Biochemist: This site poses an awkward problem. It is a mostly helical surface crowded with lysine and arginine, with a few greasy leucine and phenylalanine side chains set among them. A binder has to answer the positive charge and still bury something oily. The target is a squalene/phytoene synthase family protein from Betaproteobacteria, and the sequence may be only one domain of it. The binder is a minibinder of 71 residues.

Target sequence: DKMGLALQLTNIIRDVGEDARQGRIYLPIEEMQKFDVPANVIMQCKPTDNFAKLMQFQVDRARETYREAMLLLPAADKKSQKVGLIMSAIYYALLNEIDRDGAQNVLTYKIAIPSPRKKRIALKTWLFGFKP

Starting binder sequence: GEESDEEFERAKRIARELQEKYADRPDVEVEREAGESEDGRRKSAFFLERDGEDIYIAADIDEFRRFVEAN

The two are predicted to dock like this:
């Protein structure tokens, strides 16, 4: 479903550097070619301007995927699936932090949401719902 | 409805009183965030921060007040 895709896209973005150090790239090859990002840029952790543009595209698509997922989600499911939506909201906040930091930095280090911040997000989502 | 609105306004008032009570503590911040649930009811969440970190989080103003005043 769309929410599962949004979460998967967020994981791929977060882990680009870690995956590369393990010899793996999960970014679509067609998009790497579109932005002129050769595999060795990623595998050697060389965050070029083109890589930054590629990662911004990934972030923008993931963000839109969250929005589409929520538009398609019936109102009854929003109420009954609040625990799953809390996880979605935490991942969305992670995506926002990656975007704010500069998405190309995922080559160098992994961004995480601190536990107190996750608790705040969980309560807000429980009370107010997830609104990307 | 009307009972929910009264509780919302009560929580807003009590949170403001807590903010004023602890205004002279620069390491402490009392926050209230208001919003609307999916069914249209207004609700509040409350956060006690110390040195920029949430140390207590609650949806019930009375539970929140008891914690803040005990700690």
């Amino acid at each position: 479903d769309k929410m599962g895709l949004a979460l998967q896209l967020t994981n791929i973005i977060r882990d680009v550097g870690e995956d590369a150090r393990q010899g793996r790239i999960y970014l679509p090859i067609e998009e790497m070619q579109k932005f002129d990002v050769p595999a060795n840029v990623i595998m050697q952790c060389k965050p070029t301007d083109n890589f930054a543009k590629l990662m911004q595209f990934q972030v923008d698509r993931a963000r839109e995927t969250y929005r589409e997922a929520m538009l398609l989600l019936p109102a009854a499911d929003k109420k009954s699936q609040k625990v799953g939506l809390i996880m979605s909201a935490i991942y969305y906040a992670l995506l926002n932090e990656i975007d704010r930091d500069g998405a190309q930095n995922v080559l160098t280090y992994k961004i995480a949401i601190p536990s107190p911040r996750k608790k705040r997000i969980a309560l807000k989502t429980w009370l107010f719902g997830f609104k990307p | 409805g009307e009972e929910s609105d009264e509780e919302f306004e009560r929580a807003k008032r009590i949170a403001r009183e807590l903010q004023e009570k602890y205004a002279d503590r620069p390491d402490v911040e009392v926050e209230r965030e208001a919003g609307e649930s999916e069914d249209g009811r207004r609700k509040s969440a409350f956060f006690l921060e110390r040195d920029g970190e949430d140390i207590y989080i609650a949806a019930d103003i009375d539970e929140f007040r008891r914690f803040v005043e005990a700690n």

Structural biologist: Bear in mind that the structures and the verdicts on binding are all computed; nothing here was measured. In the starting model, three binder strands face the target. Glu31, Glu33, Glu49 and Asp54 form salt bridges with the target's Arg120, and Glu33 also pairs with its Lys124. Among them, binder Phe47 lies against Arg120 and Lys124, Ala45 and Ile57 cover the target's Leu123, and Ala59 meets its Leu127.

Biochemist: Begin at the binder's C-terminal end, in a loop. What does N71Q do?

Structural biologist: It is predicted to be helpful. Asn71 has no steady contact with the target, and neither does Gln71. The swap keeps a neutral amide and adds a little length, so the contacts don't explain the gain. N71Q is carried forward.

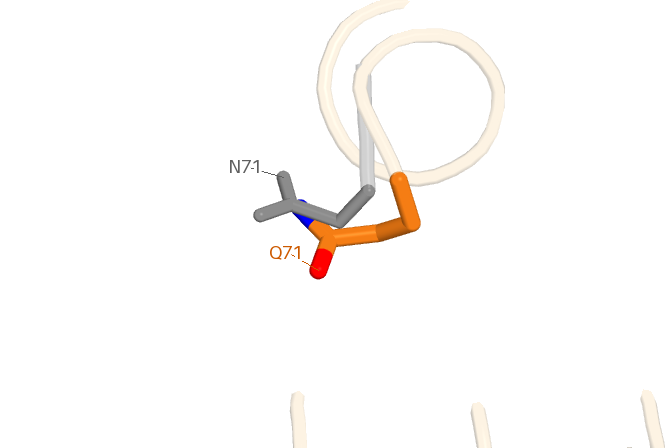
N71Q, with the old side chain in gray and the new one in orange; target residues would be blue, but none is close enough to be drawn. In every panel, a dashed line is a polar contact in that particular model; a bond that most other predictions lack is treated as absent in the text.

Biochemist: Next, a pair on the strands facing the target: F47Q on strand 2 with A58I on strand 3.

Structural biologist: This design is much less likely to bind, by the model. Phe47 lies over the target's Arg120 and Lys124, while Ala58 only grazes Leu123. With both changed, the model can't place the binder with confidence. Gln47 gives up an aromatic ring for a polar amide, which may cost the greasy cover, but Ile58 is also new and the two effects can't be separated. The working design keeps Phe47 and Ala58.

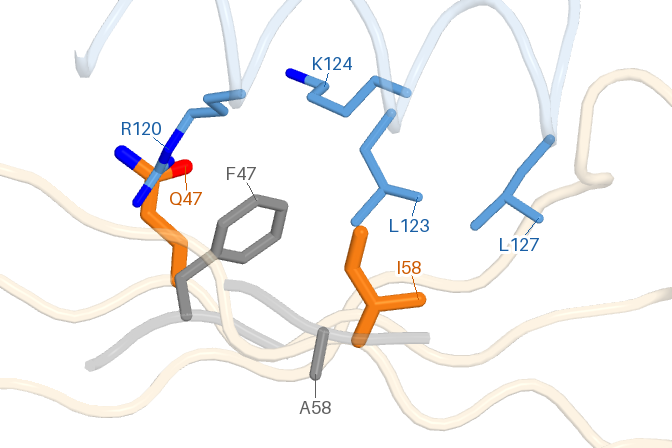
A58I and F47Q, old side chains gray and new ones orange, with the target's Arg120, Leu123, Lys124 and Leu127 in blue.

Biochemist: On strand 1, G35Y replaces the smallest residue with a large aromatic one.

Structural biologist: Predicted affinity falls sharply. Gly35 makes only slight contact with the target's Phe128, and with Tyr35 there is no longer a trustworthy docking pose. A likely reason is bulk: a big ring now needs space where there was no side chain at all. Gly35 stays.

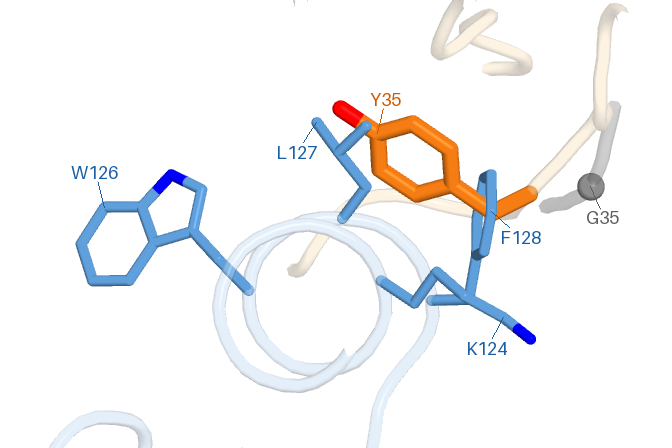
G35Y, old residue gray and new side chain orange, near the target's Lys124, Trp126, Leu127 and Phe128.

Biochemist: Back to position 58, this time alone: A58N.

Structural biologist: The model predicts it to be very harmful. Ala58 sits at the edge of the target's Leu123, and the variant's placement becomes uncertain. Asn is larger than Ala and carries a polar amide, which probably suits a leucine neighbour poorly. The working design still has Ala58.

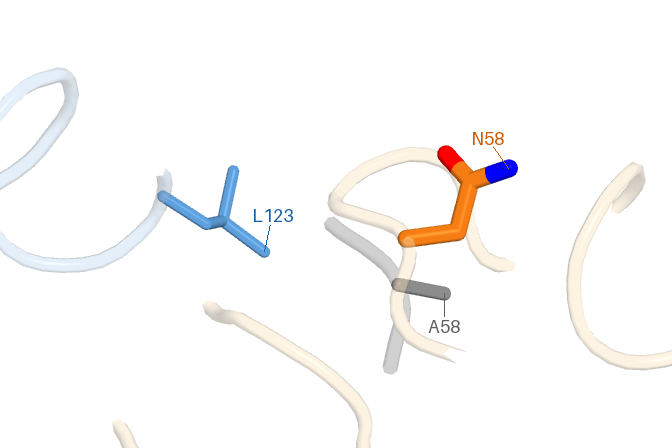
A58N, with the old side chain gray, the new one orange and the target's Leu123 in blue.

Biochemist: What about D54P, also on strand 3?

Structural biologist: It is far less likely to bind, by the model. Asp54 forms a salt bridge with the target's Arg120. Proline has no charge to offer that arginine, and the predicted complex loses its definition. The missing charge may contribute, though proline also restricts the backbone, and this result can't tell the two apart. D54P is not kept.

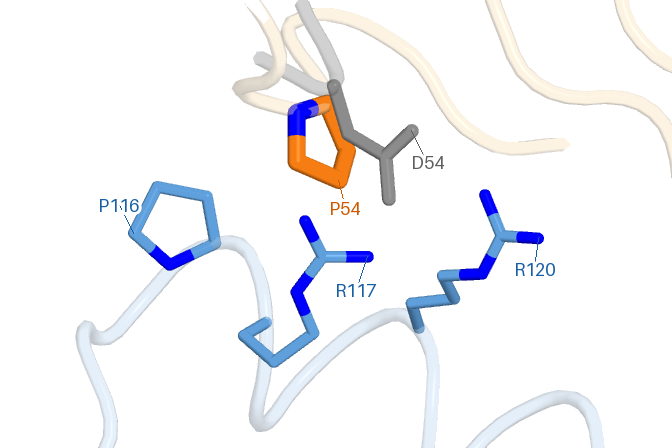
D54P, old side chain gray and new one orange, beside the target's Pro116, Arg117 and Arg120.

Biochemist: Now position 47 by itself, with a larger aromatic: F47W.

Structural biologist: Predicted affinity falls, though less drastically than in the last few designs. Phe47 covers Arg120 and Lys124 on the target, and Trp47 leaves the model unsure of the pose. Aromatic character is retained, so size is the likelier problem. Phe47 remains in the working design.

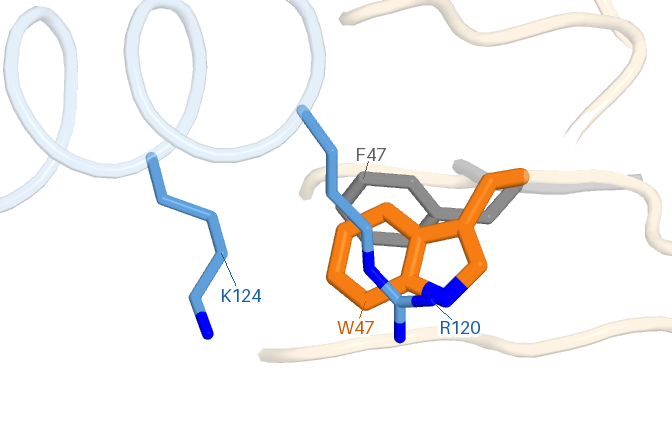
F47W, with the Phe in gray, the Trp in orange and the target's Arg120 and Lys124 in blue.

Biochemist: Away from the strands, A11P puts a proline in helix 1.

Structural biologist: This one is more likely to bind, by the model. Neither Ala11 nor Pro11 has a steady contact with the target, so the interface offers no explanation. Any benefit would have to be indirect, and the contacts don't show how. A11P joins N71Q in the working design.

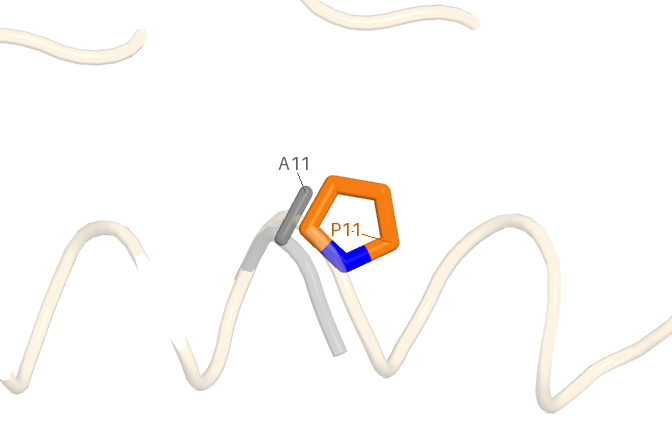
A11P, old side chain gray and new one orange, with no target residue close enough to be drawn.

Biochemist: Strand 2 again, with two mutations together: F47I and E49K.

Structural biologist: The pair is predicted to be strongly harmful. Phe47 covers Arg120 and Lys124, and Glu49 has a salt bridge with that same Arg120. After the change, neither contact can be assigned reliably. Lys49 sets positive charge against positive charge, a plausible cause of trouble, but Ile47 also removes the ring, so the blame can't be divided. Both mutations are dropped.

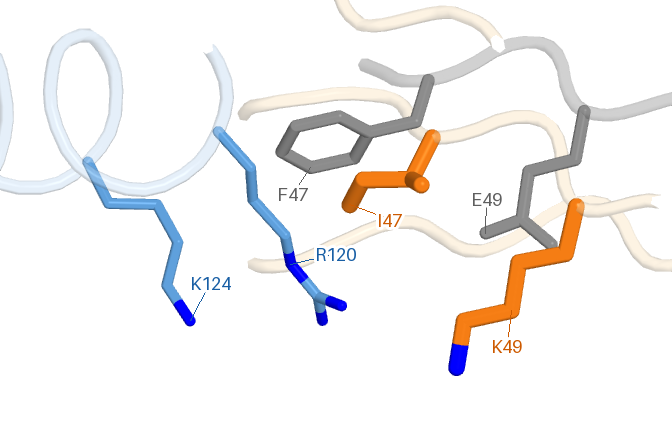
F47I and E49K, old side chains gray and new ones orange, with the target's Arg120 and Lys124 in blue.

Biochemist: Another pair, both at acidic residues: E31D on strand 1 and E38Q in the loop after it.

Structural biologist: Predicted affinity drops a long way. Glu31 holds a salt bridge to the target's Arg120, while Glu38 makes slight contact with Lys78, Phe128, Gly129 and Lys131. The variant has no dependable pose. Asp31 keeps the charge on a shorter side chain, and Gln38 loses its charge near lysines. Either could matter, and nothing here isolates one. Glu31 and Glu38 stay.

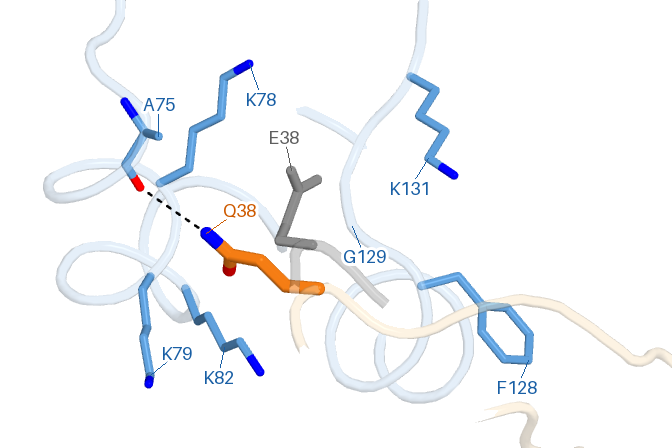
E38Q, old side chain gray and new one orange, among the target's Ala75, Lys78, Lys79, Lys82, Phe128, Gly129 and Lys131.

Biochemist: And F47Y, which keeps the ring and adds a hydroxyl?

Structural biologist: It is much less likely to bind, by the model. Phe47's cover over Arg120 and Lys124 is no longer confidently predicted once Tyr takes its place. Since Tyr is close to Phe in shape, the added polar group is the natural suspect. A ring alone evidently doesn't satisfy the model at this position. Phe47 is retained.

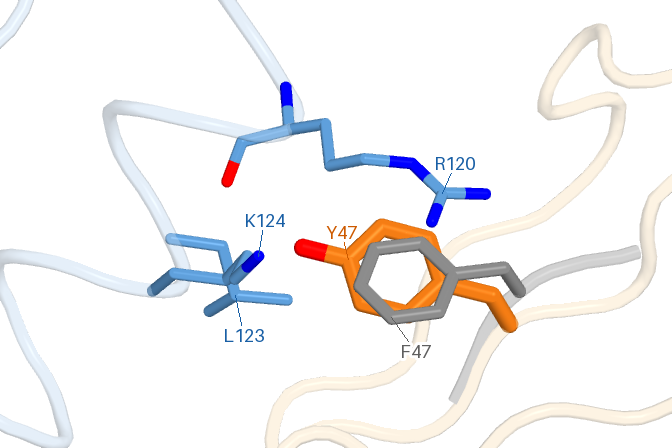
F47Y, Phe in gray and Tyr in orange, with the target's Arg120, Leu123 and Lys124 in blue.

Biochemist: Position 58 once more, with A58T.

Structural biologist: The model calls it harmless, with predicted affinity about unchanged. Thr58 grazes the target's Leu123 much as Ala58 does. Thr is smaller than Asn and keeps a methyl group, which may be why it is tolerated where Asn is not. With no gain to its name, A58T isn't carried forward.

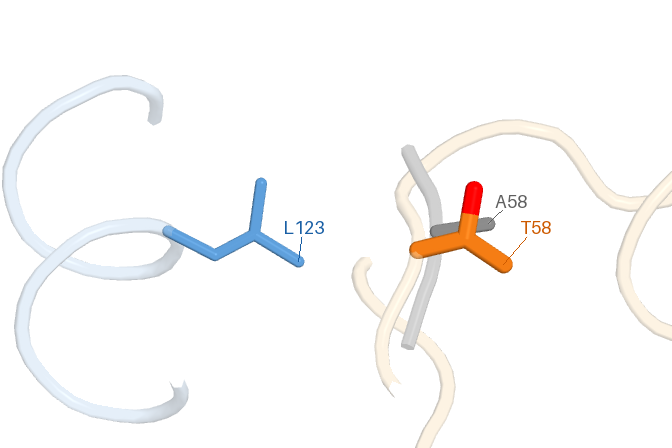
A58T, with the old side chain gray, the new one orange and the target's Leu123 in blue.

Biochemist: On strand 1, E33N swaps an acid for a neutral amide.

Structural biologist: Predicted affinity falls steeply. In the working design, Glu33 lies along the target's Lys124 and forms a salt bridge with it. Asn33 can't supply the negative charge, and the modelled pose becomes unreliable. The lost charge pairing is the simplest explanation, as this is the only mutation in the design. Glu33 stays.

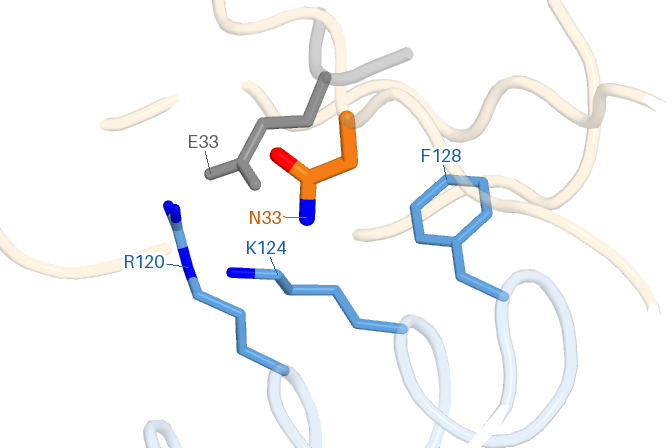
E33N, old side chain gray and new one orange, with the target's Arg120, Lys124 and Phe128 in blue.

Biochemist: S37D goes the other way, adding an acid near the end of strand 1.

Structural biologist: It is predicted to be helpful. Asp37 itself does little that Ser37 didn't, since both touch the target's Leu127 and Phe128 only lightly. The differences appear next door: Glu38 now reaches Lys79 and forms a salt bridge with Lys82, and Asp39 forms one with Lys79. Extra negative charge facing a lysine-rich patch probably helps. S37D is carried forward with N71Q and A11P.

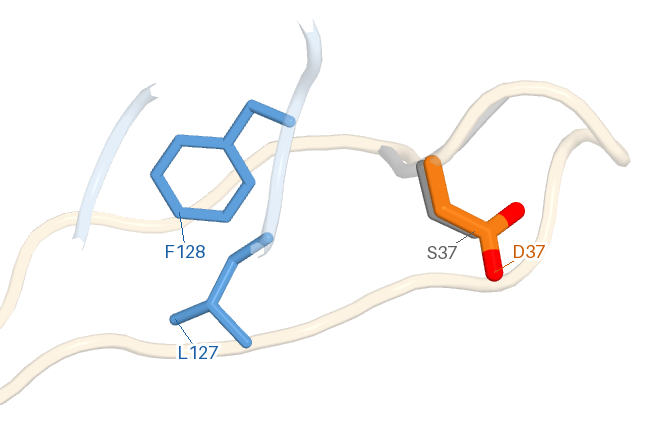
S37D, old side chain gray and new one orange, beside the target's Leu127 and Phe128.

Biochemist: Then F67Y, in helix 2.

Structural biologist: This design is less likely to bind, by the model. Phe67 has no steady contact with the target and Tyr67 gains none, so the cause isn't visible at the interface. The added hydroxyl might disturb the binder's own packing, but that is only a guess. Phe67 is kept for now.

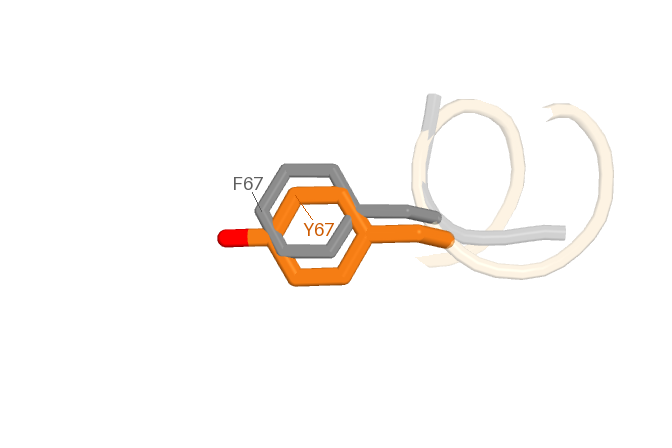
F67Y, old side chain gray and new one orange, with no target residue close enough to be drawn.

Biochemist: V28L, at the start of strand 1?

Structural biologist: Predicted affinity barely moves. Val28 and Leu28 are both greasy, and neither has a steady contact with the target, so a small effect is unsurprising. The working design keeps Val28.

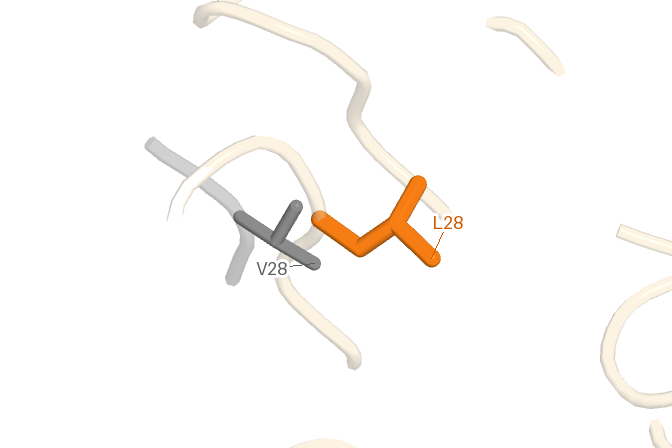
V28L, with the old side chain gray and the new one orange; no target residue is close enough to be drawn.

Biochemist: Next, two mutations together: I57P on strand 3, and F67Y again.

Structural biologist: Together they are more likely to bind, by the model. Ile57 covers the target's Lys119 and Leu123, whereas Pro57 keeps only Leu123. Around it, Ala45 gains Phe128, Phe47 gains Leu123 and Ile55 gains Pro116. There are losses too: Glu38 leaves Lys79, Lys43 leaves Phe128, and Asp54 gives up its salt bridge with Arg120.

Biochemist: F67Y was unfavorable on this same background, so is proline responsible?

Structural biologist: F67Y alone doesn't account for the gain, so I57P must matter, either directly or in combination with Tyr67. The extra greasy contacts may outweigh the lost ones. Both mutations join the working design.

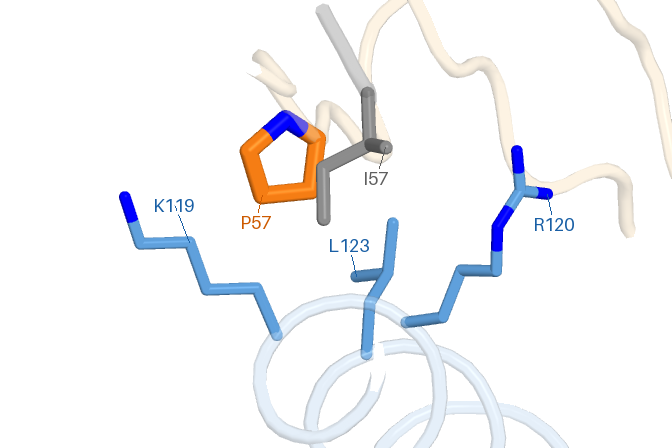
I57P, old side chain gray and new one orange, with the target's Lys119, Arg120 and Leu123 in blue.

Biochemist: Still on strand 3, what of I55W?

Structural biologist: It is predicted to be very harmful. Ile55 rests against the target's Pro116, Lys119 and Arg120. With Trp55 the binder settles in a different pose, where residue 55 has no steady contact at all. The much larger side chain probably doesn't fit the original arrangement. Ile55 stays.

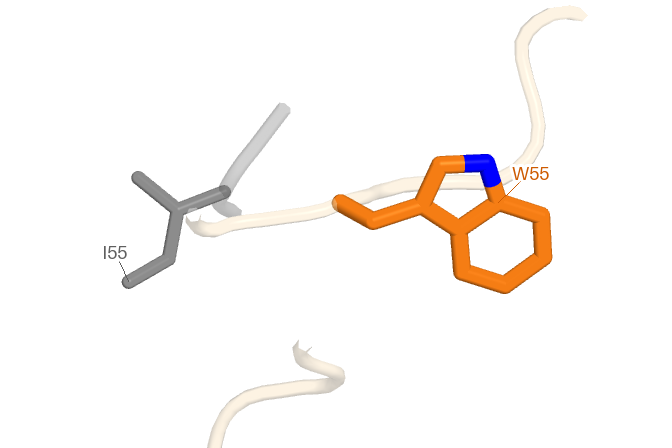
I55W, old side chain gray and new one orange, with no target residue close enough to be drawn.

Biochemist: Then F47W returns, paired with P57Y.

Structural biologist: The pair is far less likely to bind, by the model. In the working design, Phe47 covers Arg120, Leu123 and Lys124, and Pro57 touches Leu123. With two bulky aromatics there instead, no reliable pose emerges. Trp47 was already unfavorable alone, which fits, but the share due to Tyr57 is unknown. Phe47 and Pro57 remain.

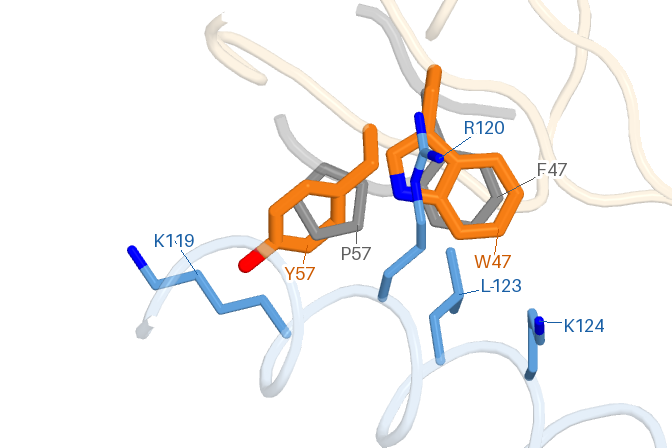
F47W and P57Y, old side chains gray and new ones orange, with the target's Lys119, Arg120, Leu123 and Lys124 in blue.

Biochemist: And F46W on strand 2 with A58R on strand 3?

Structural biologist: Predicted affinity falls heavily. Phe46 and Ala58 both touch the target's Leu123 only slightly. In the variant the binder shifts to another pose: Trp46 lies against Tyr109, and Arg58 has no steady contact. A positive Arg is a poor match for so basic a surface, though the Trp changed too, so the cause stays open. Neither mutation is kept.

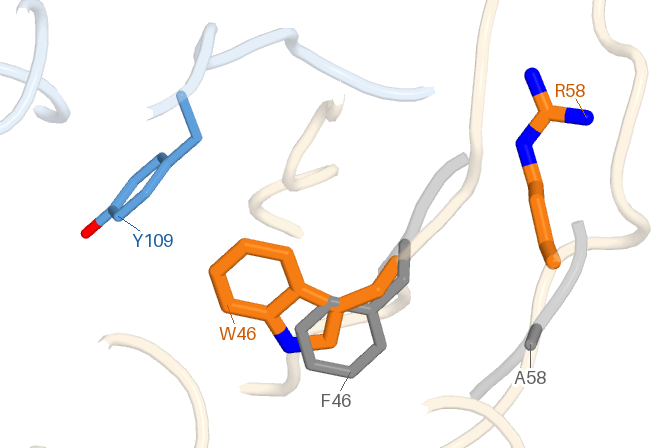
F46W and A58R, old side chains gray and new ones orange, with the target's Tyr109 in blue.

Biochemist: So which design comes out best?

Structural biologist: The one carrying N71Q, A11P, S37D, I57P and F67Y. Its predicted affinity is far above that of the starting design, and its modelled pose is confident.

Best binder sequence: GEESDEEFERPKRIARELQEKYADRPDVEVEREAGEDEDGRRKSAFFLERDGEDIYPAADIDEFRRYVEAQ

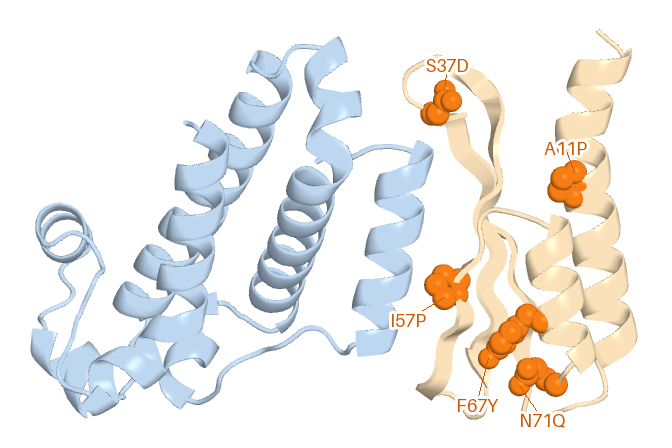
The whole final complex, with the target in pale blue, the binder in pale orange and the side chains that differ from the start as orange spheres.

Biochemist: What, then, does this target want from a binder?

Structural biologist: The predictions favor acids around a greasy center. Glu31, Glu33 and Glu49 face Arg120, with Glu33 also on Lys124. The case for an acid is clearest at 33, where Asn alone was very unfavorable; 31 and 49 were changed only alongside other residues. Farther along, Glu38 and Asp39 pair with Lys82 and Lys79, and Asp at 37 is favored beside them. Glu36 adds a hydrogen bond from its backbone to Lys131, so that contact doesn't depend on its side chain.

Biochemist: And the greasy center?

Structural biologist: Phe47 is its heart, covering Arg120, Leu123 and Lys124. Trp and Tyr were each unfavorable there alone, and Gln and Ile fared badly in pairs. Ala45, Ile55, Pro57 and Ala59 complete the cover over Pro116, Leu123, Leu127 and Phe128. Pro57 is supported only together with Tyr67.

Biochemist: What should a designer avoid?

Structural biologist: Bulk at 35 and 55, where Tyr and Trp respectively were very unfavorable. At 58, keep it small: Ala and Thr score alike, while Asn does not work. Be wary of placing new positive charge against this basic surface, though Lys49 and Arg58 were only seen in pairs.

Biochemist: Position 54 looks less simple.

Structural biologist: It is. Proline there was very unfavorable, yet the best design has lost Asp54's salt bridge, so that contact isn't essential in every background. The gains from N71Q and A11P, far from the target, also remain unexplained. They favor testing positions outside the interface, without saying why these two help.